The surface this nanobody covered on 50S ribosomal protein L18e, from the DPANN group, spanned short strands, their neighbouring loops and the flanking helices, with hydrophobic side chains set among charged ones. All structures and outcomes here were computed, and none was tested in the lab.

Target sequence: MKLRNFTDNSKKELILALKKQHVKDKKQLWLDLAKRLNKASRNMPAVNLKKIEQNTKENDIVIVAGKILSDGELSKKITLCSFNASESALDKIKEANCKYIGFDELMKLKKLNNVKIMA

Starting nanobody: QVQLVESGGGLVQAGGSLRLSCGASGTTGTFIWMGWYRQASGKQRELVASINMFGGTDYADSVKGRFTISRDNAKNTVYLQMNSLKPEDTAVYYCKANDNRDGRLNSYWGQGTQVTVSS

Numbering runs sequentially along each chain, without an antibody scheme. At the start, the binder's CDR1 rested on target Glu87, Leu90 and Tyr100, CDR2 lay around target Phe83 and Asn84, and CDR3 reached from target Glu87 to Glu105. Each step made one or more replacements in the incumbent, the best design up to then.

F54Y, in CDR2, came out far ahead in the prediction and became the incumbent. Binder Phe54 had packed against target Ser10, Leu14 and Phe83. Tyrosine kept the latter two, added target Phe103 and hydrogen-bonded to its backbone. The gain plausibly came from keeping a ring among hydrophobic residues while giving its new hydroxyl a partner.

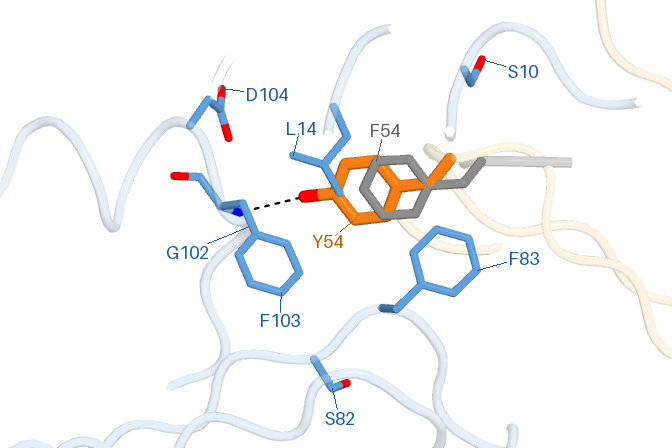
F54Y near target Ser10, Leu14, Phe83 and Phe103, with the old side chain gray, the new one orange and target residues blue. Dashes in these pictures mark polar contacts in a single prediction; the discussion ignores those that don't recur across predictions.

D102E with G103Q, in CDR3, came out about level, leaving the incumbent in place. Binder position 102 went from grazing target Lys99 to having no steady contact. Binder Gln103 kept glycine's backbone hydrogen bond with target Tyr100 and leaned on target Lys99 and Ile101. Binder Arg104 also met that lysine and bonded to the target Asn97 backbone, but adjacent positive charges may have offset the additions.

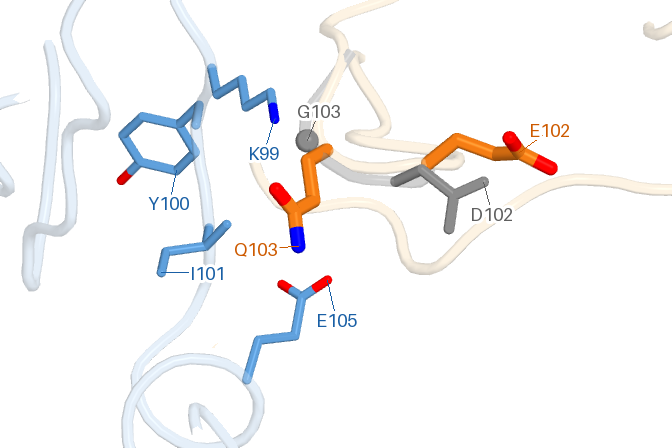
G103Q and D102E beside target Lys99, Tyr100 and Ile101.

The combination of I32F, G55N and D102G fell behind in the prediction. In CDR1, binder Ile32 had touched both Leu90 and Tyr100 of the target, whereas phenylalanine held only the tyrosine. Binder Asn55 gained a hydrogen bond to target Ser10, position 102 stayed peripheral, and binder Asn100 lost its bond to target Glu105. A poorer fit at 32 was a possible cause, though it was not isolated.

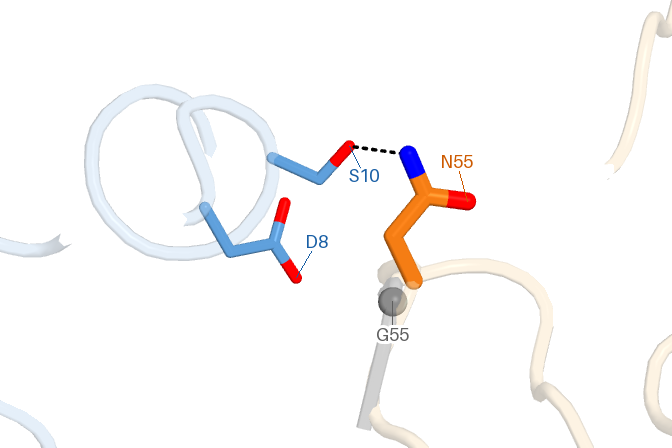
G55N next to target Asp8 and Ser10.

N52G and D102S together made no real difference and were not kept. Binder Asn52 had hydrogen-bonded to target Asn84 and the Phe83 backbone, and glycine gave up both. Binder Ser102 still only brushed target Lys99, while binder Asn98 settled against target Leu90. The lost bonds were apparently dispensable or compensated for.

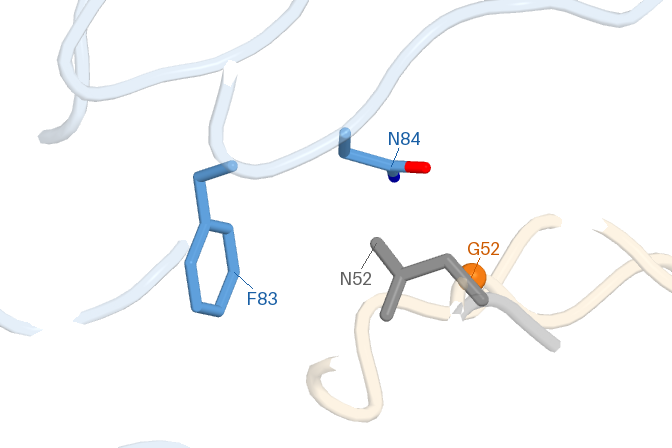
N52G with target Phe83 and Asn84.

Pairing G56S with N98I put the design ahead in the prediction, and both were carried forward. In CDR2, binder Ser56 hydrogen-bonded to target Asn84, where glycine had made no steady contact. In CDR3, binder Ile98 packed on target Leu90, a natural hydrophobic partner that asparagine had only skimmed in the incumbent. Either could have supplied the gain, which came despite losing the salt bridge from binder Asp58 to target Lys67.

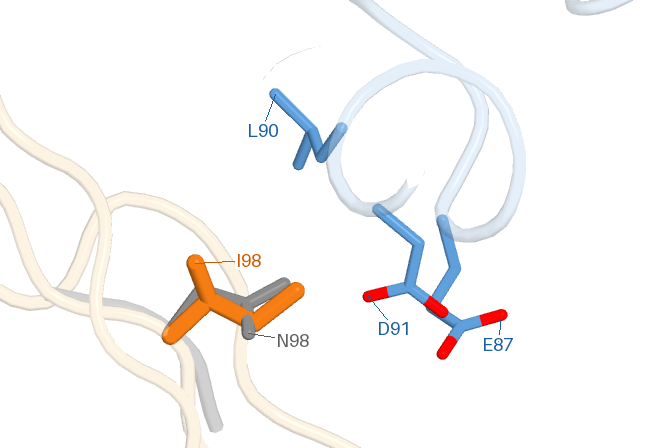
N98I among target Glu87, Leu90 and Asp91.

Y54Q plus G55H came out behind. Binder Gln54 lay against target Ser10 and Phe83 but lost tyrosine's contacts with Leu14 and Phe103. Binder His55 hardly reached target Asp8 and Ser10, and glycine's backbone bond to target Thr7 disappeared. A flexible polar side chain was probably a poor substitute for the ring, although the histidine may have contributed.

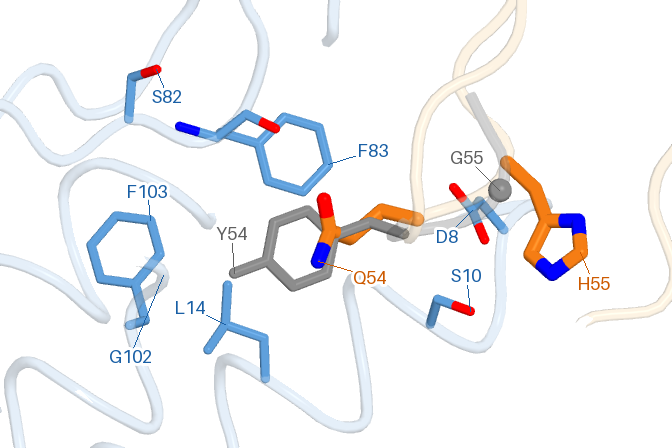
Y54Q and G55H near target Asp8, Ser10, Leu14, Phe83 and Phe103.

On its own, Y54A landed far behind in the prediction. Binder Ala54 retained a backbone bond to target Ser10 and touched Phe83, but a methyl group could not reach target Leu14 or Phe103. The salt bridge from binder Asp58 to target Lys67 returned without rescuing the design. This single replacement showed how much the predicted binding depended on the tyrosine side chain.

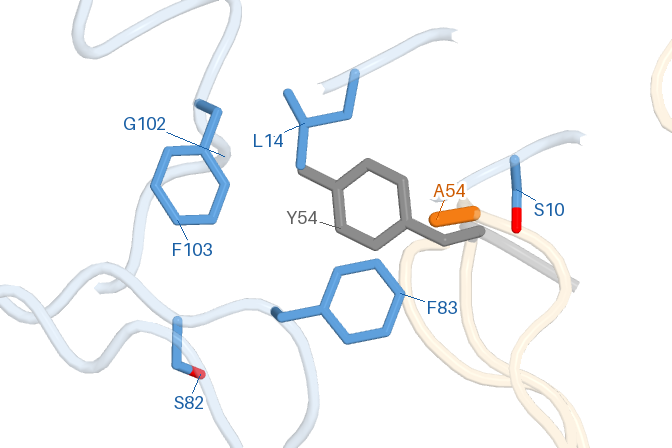
Y54A with target Ser10, Leu14, Phe83 and Phe103.

With I32Y and G103E, the design came out behind the incumbent. Binder Tyr32, like phenylalanine earlier, kept target Tyr100 and lost Leu90. Binder Glu103 formed a salt bridge with target Lys99 but gave up the backbone bond to target Tyr100, and the link from binder Asn100 to target Glu105 also went. The new charge pair seemed not to repay these losses.

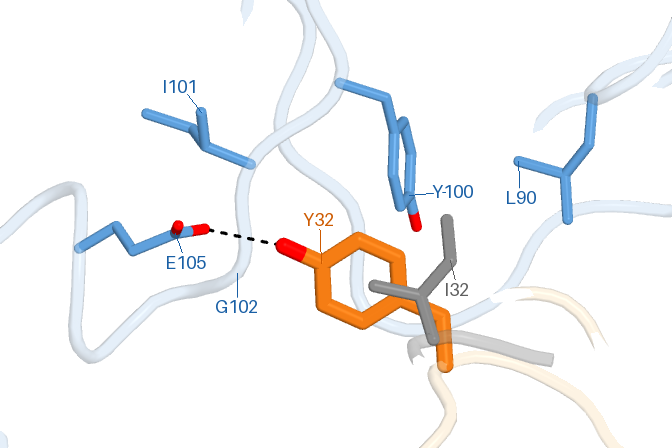
I32Y beside target Leu90 and Tyr100.

R104Q left the prediction essentially level and was not adopted. Binder Arg104 had only just reached target Asn97, and glutamine made no steady contact, so there was probably little to lose.

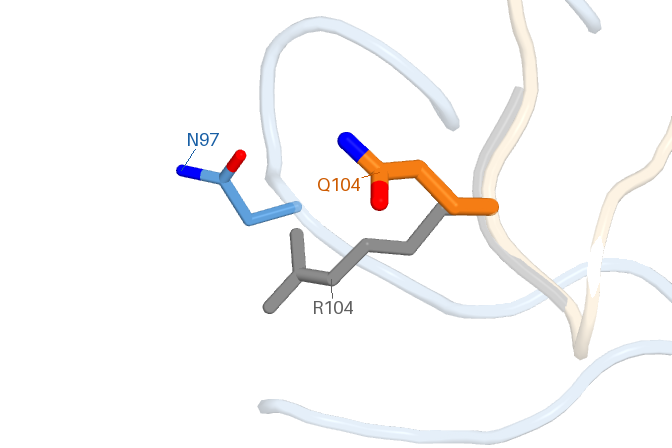
R104Q near target Asn97.

Y54A combined with S56I finished behind in the prediction. Binder Ala54 again lost target Leu14 and Phe103, while binder Ile56 exchanged serine's hydrogen bond to target Asn84 for packing on Phe83. The setback was smaller than with Y54A alone, hinting that isoleucine restored some hydrophobic cover.

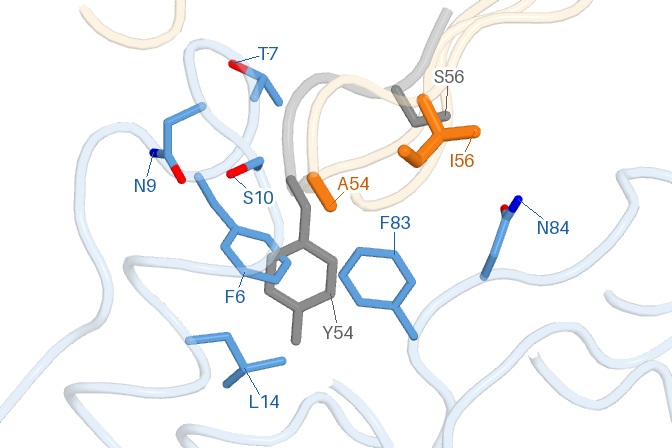
Y54A and S56I around target Ser10, Leu14, Phe83 and Asn84.

A step combining W33V, I98V and L105F came out far behind. Binder Trp33 had covered target Glu87 and Leu90, which the much smaller valine scarcely reached. Binder Val98 lost target Leu90, as did the unchanged Ile32. Binder Phe105 kept leucine's contacts with target Leu90, Lys94 and Tyr100 but missed Ile93. Thinner packing around target Leu90 was a likely cause, with no single replacement proven responsible.

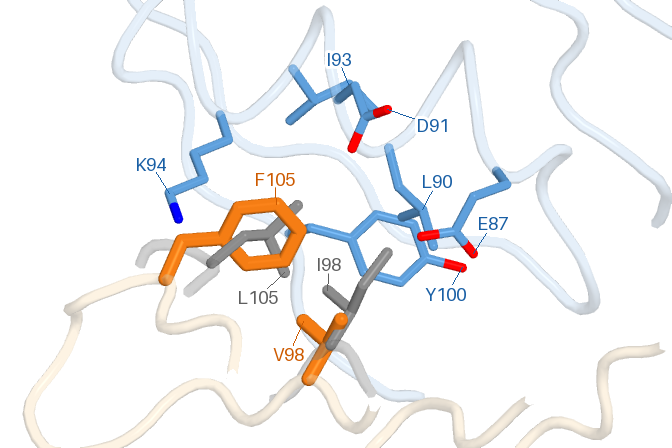
L105F and I98V against target Leu90, Ile93, Lys94 and Tyr100.

T30I, N100S and R104Y together moved ahead in the prediction, giving a new incumbent. Binder position 30, in CDR1, had no steady contact before or after. Binder Ser100 kept the bond to the target Tyr100 backbone but dropped the one to Glu105, and binder Gly55 lost its bond to target Thr7. Binder Tyr104 packed on target Lys99. A ring can lie along a lysine's hydrocarbon stem without arginine's repulsion, an appealing explanation that was not tested alone.

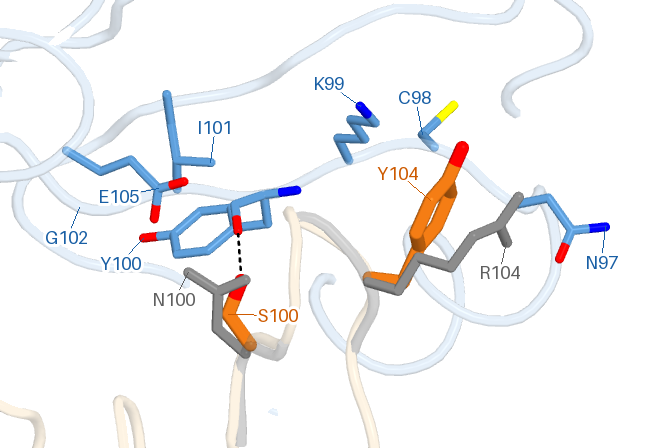
N100S and R104Y alongside target Lys99, Tyr100 and Glu105.

G103D with Y104N dropped far behind in the prediction. Binder Asp103 made a salt bridge with target Lys99, but sat near the like-charged target Glu105 and lost glycine's backbone bond to target Tyr100. Binder Asn104 had no steady contact in place of tyrosine's packing. The whole nanobody shifted, and its Lys96 lost the salt bridge to target Asp91, suggesting that the disruption spread.

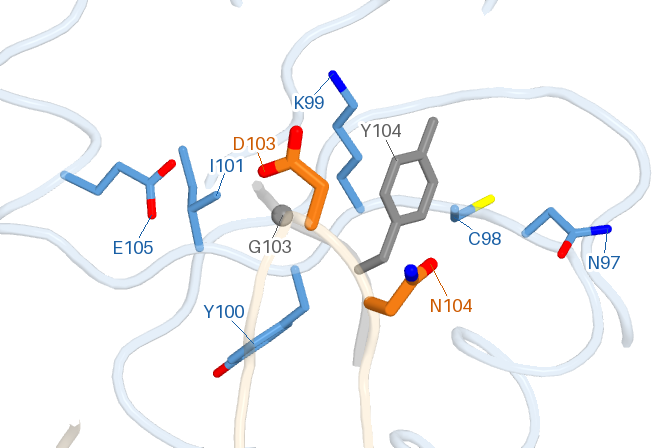
G103D and Y104N near target Lys99, Tyr100 and Glu105.

For M53E and I98V the prediction came out about even, so the incumbent stayed. Binder Met53, in CDR2, had grazed target Ser10 and Asp104, and glutamate put a negative charge near that aspartate. Binder Val98 again lost target Leu90. Both looked unfavourable, so the contacts did not explain the tie, but Ile98's packing appeared not to be essential.

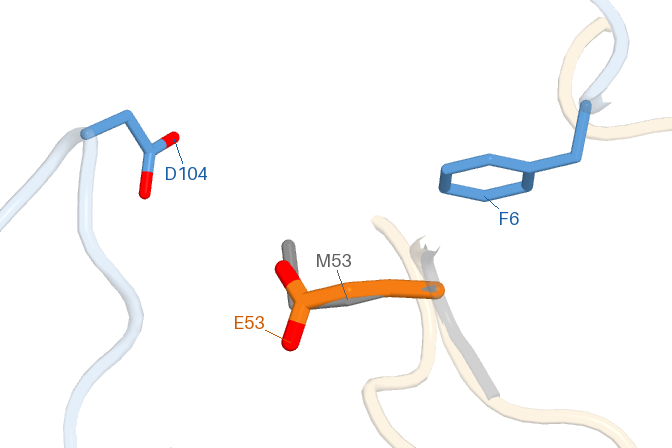
M53E with target Phe6 and Asp104.

G103P and L105P sent the design far behind. Binder Pro103 kept the backbone bond with target Tyr100 and added packing on Lys99 and Ile101, while binder Pro105 touched the same target residues as leucine had. The contacts did not account for the drop; two rigid prolines may have strained CDR3.

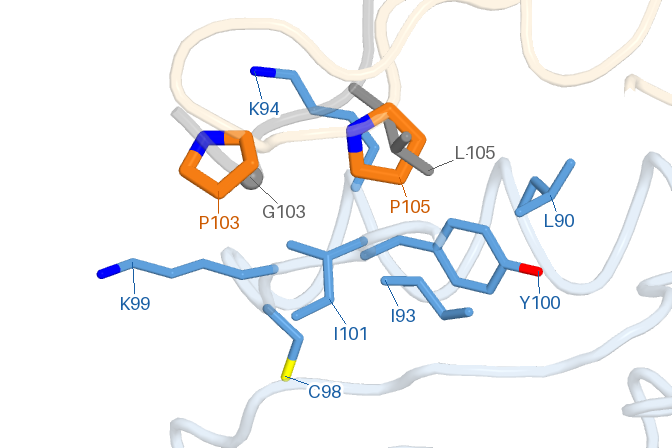
L105P and G103P beside target Leu90, Ile93, Lys94, Lys99 and Tyr100.

Y54R, Y104N and L105V came out far behind in the prediction. Binder Arg54 bonded to target Ser10 and touched Phe83 but lost Leu14 and Phe103, and binder Asn52 and Ser56 each lost a hydrogen bond nearby. Binder Asn104 traded packing on target Lys99 for a hydrogen bond. Binder Val105 kept only target Lys94, leaving Leu90, Ile93 and Tyr100. New polar contacts apparently could not make up for the lost packing.

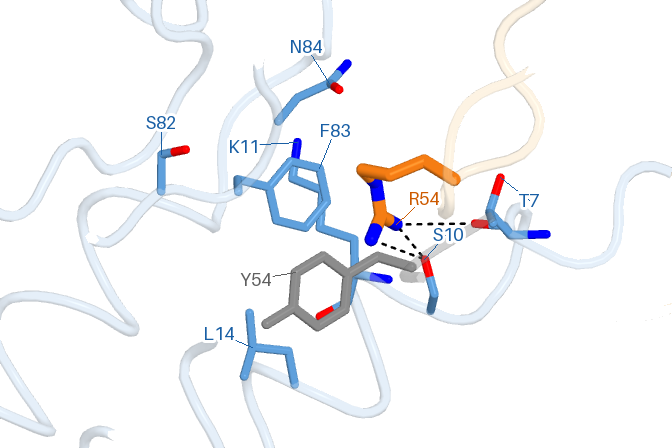
Y54R among target Ser10, Leu14 and Phe83.

The best design overall carried T30I, F54Y, G56S, N98I, N100S and R104Y. It came out far ahead of the start, with a confidently predicted interface.

Final sequence: QVQLVESGGGLVQAGGSLRLSCGASGTTGIFIWMGWYRQASGKQRELVASINMYGSTDYADSVKGRFTISRDNAKNTVYLQMNSLKPEDTAVYYCKAIDSRDGYLNSYWGQGTQVTVSS

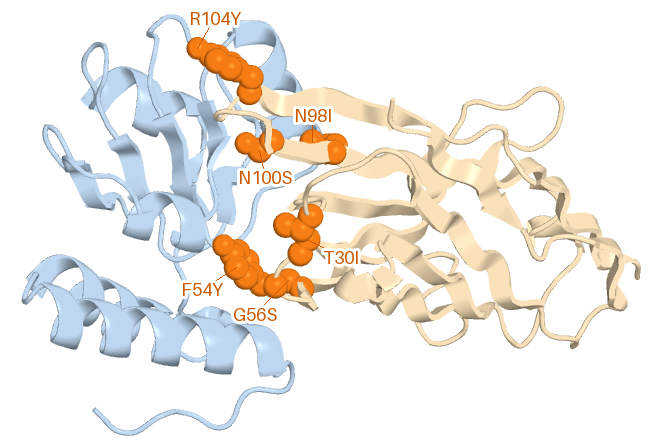
The final complex, with the target pale blue, the binder pale orange and side chains that differ from the start as orange spheres.

Above all, the predictions favoured tyrosine at binder position 54, packing on target Leu14, Phe83 and Phe103 and bonding to the Phe103 backbone. On evidence from combined replacements, they also favoured hydrophobic cover around target Leu90 and Tyr100 from binder Ile32, Trp33 and Leu105, with Ile98 less critical. Binder Ser56 and Tyr104 belonged to improving steps, facing target Asn84 and Lys99 respectively. Binder Ser100 and Gly103 held the target Tyr100 backbone, while binder Tyr37 and Lys96, never varied, paired with target Glu87, the lysine also reaching Asp91.

The predictions disfavoured alanine at binder position 54, as well as designs with glutamine or arginine there, aromatic rings at 32, valine at 33 or 105, acids at 103 or paired prolines in CDR3. Position 102 appeared tolerant. Extra salt bridges did not rescue designs that had lost hydrophobic packing or backbone hydrogen bonds.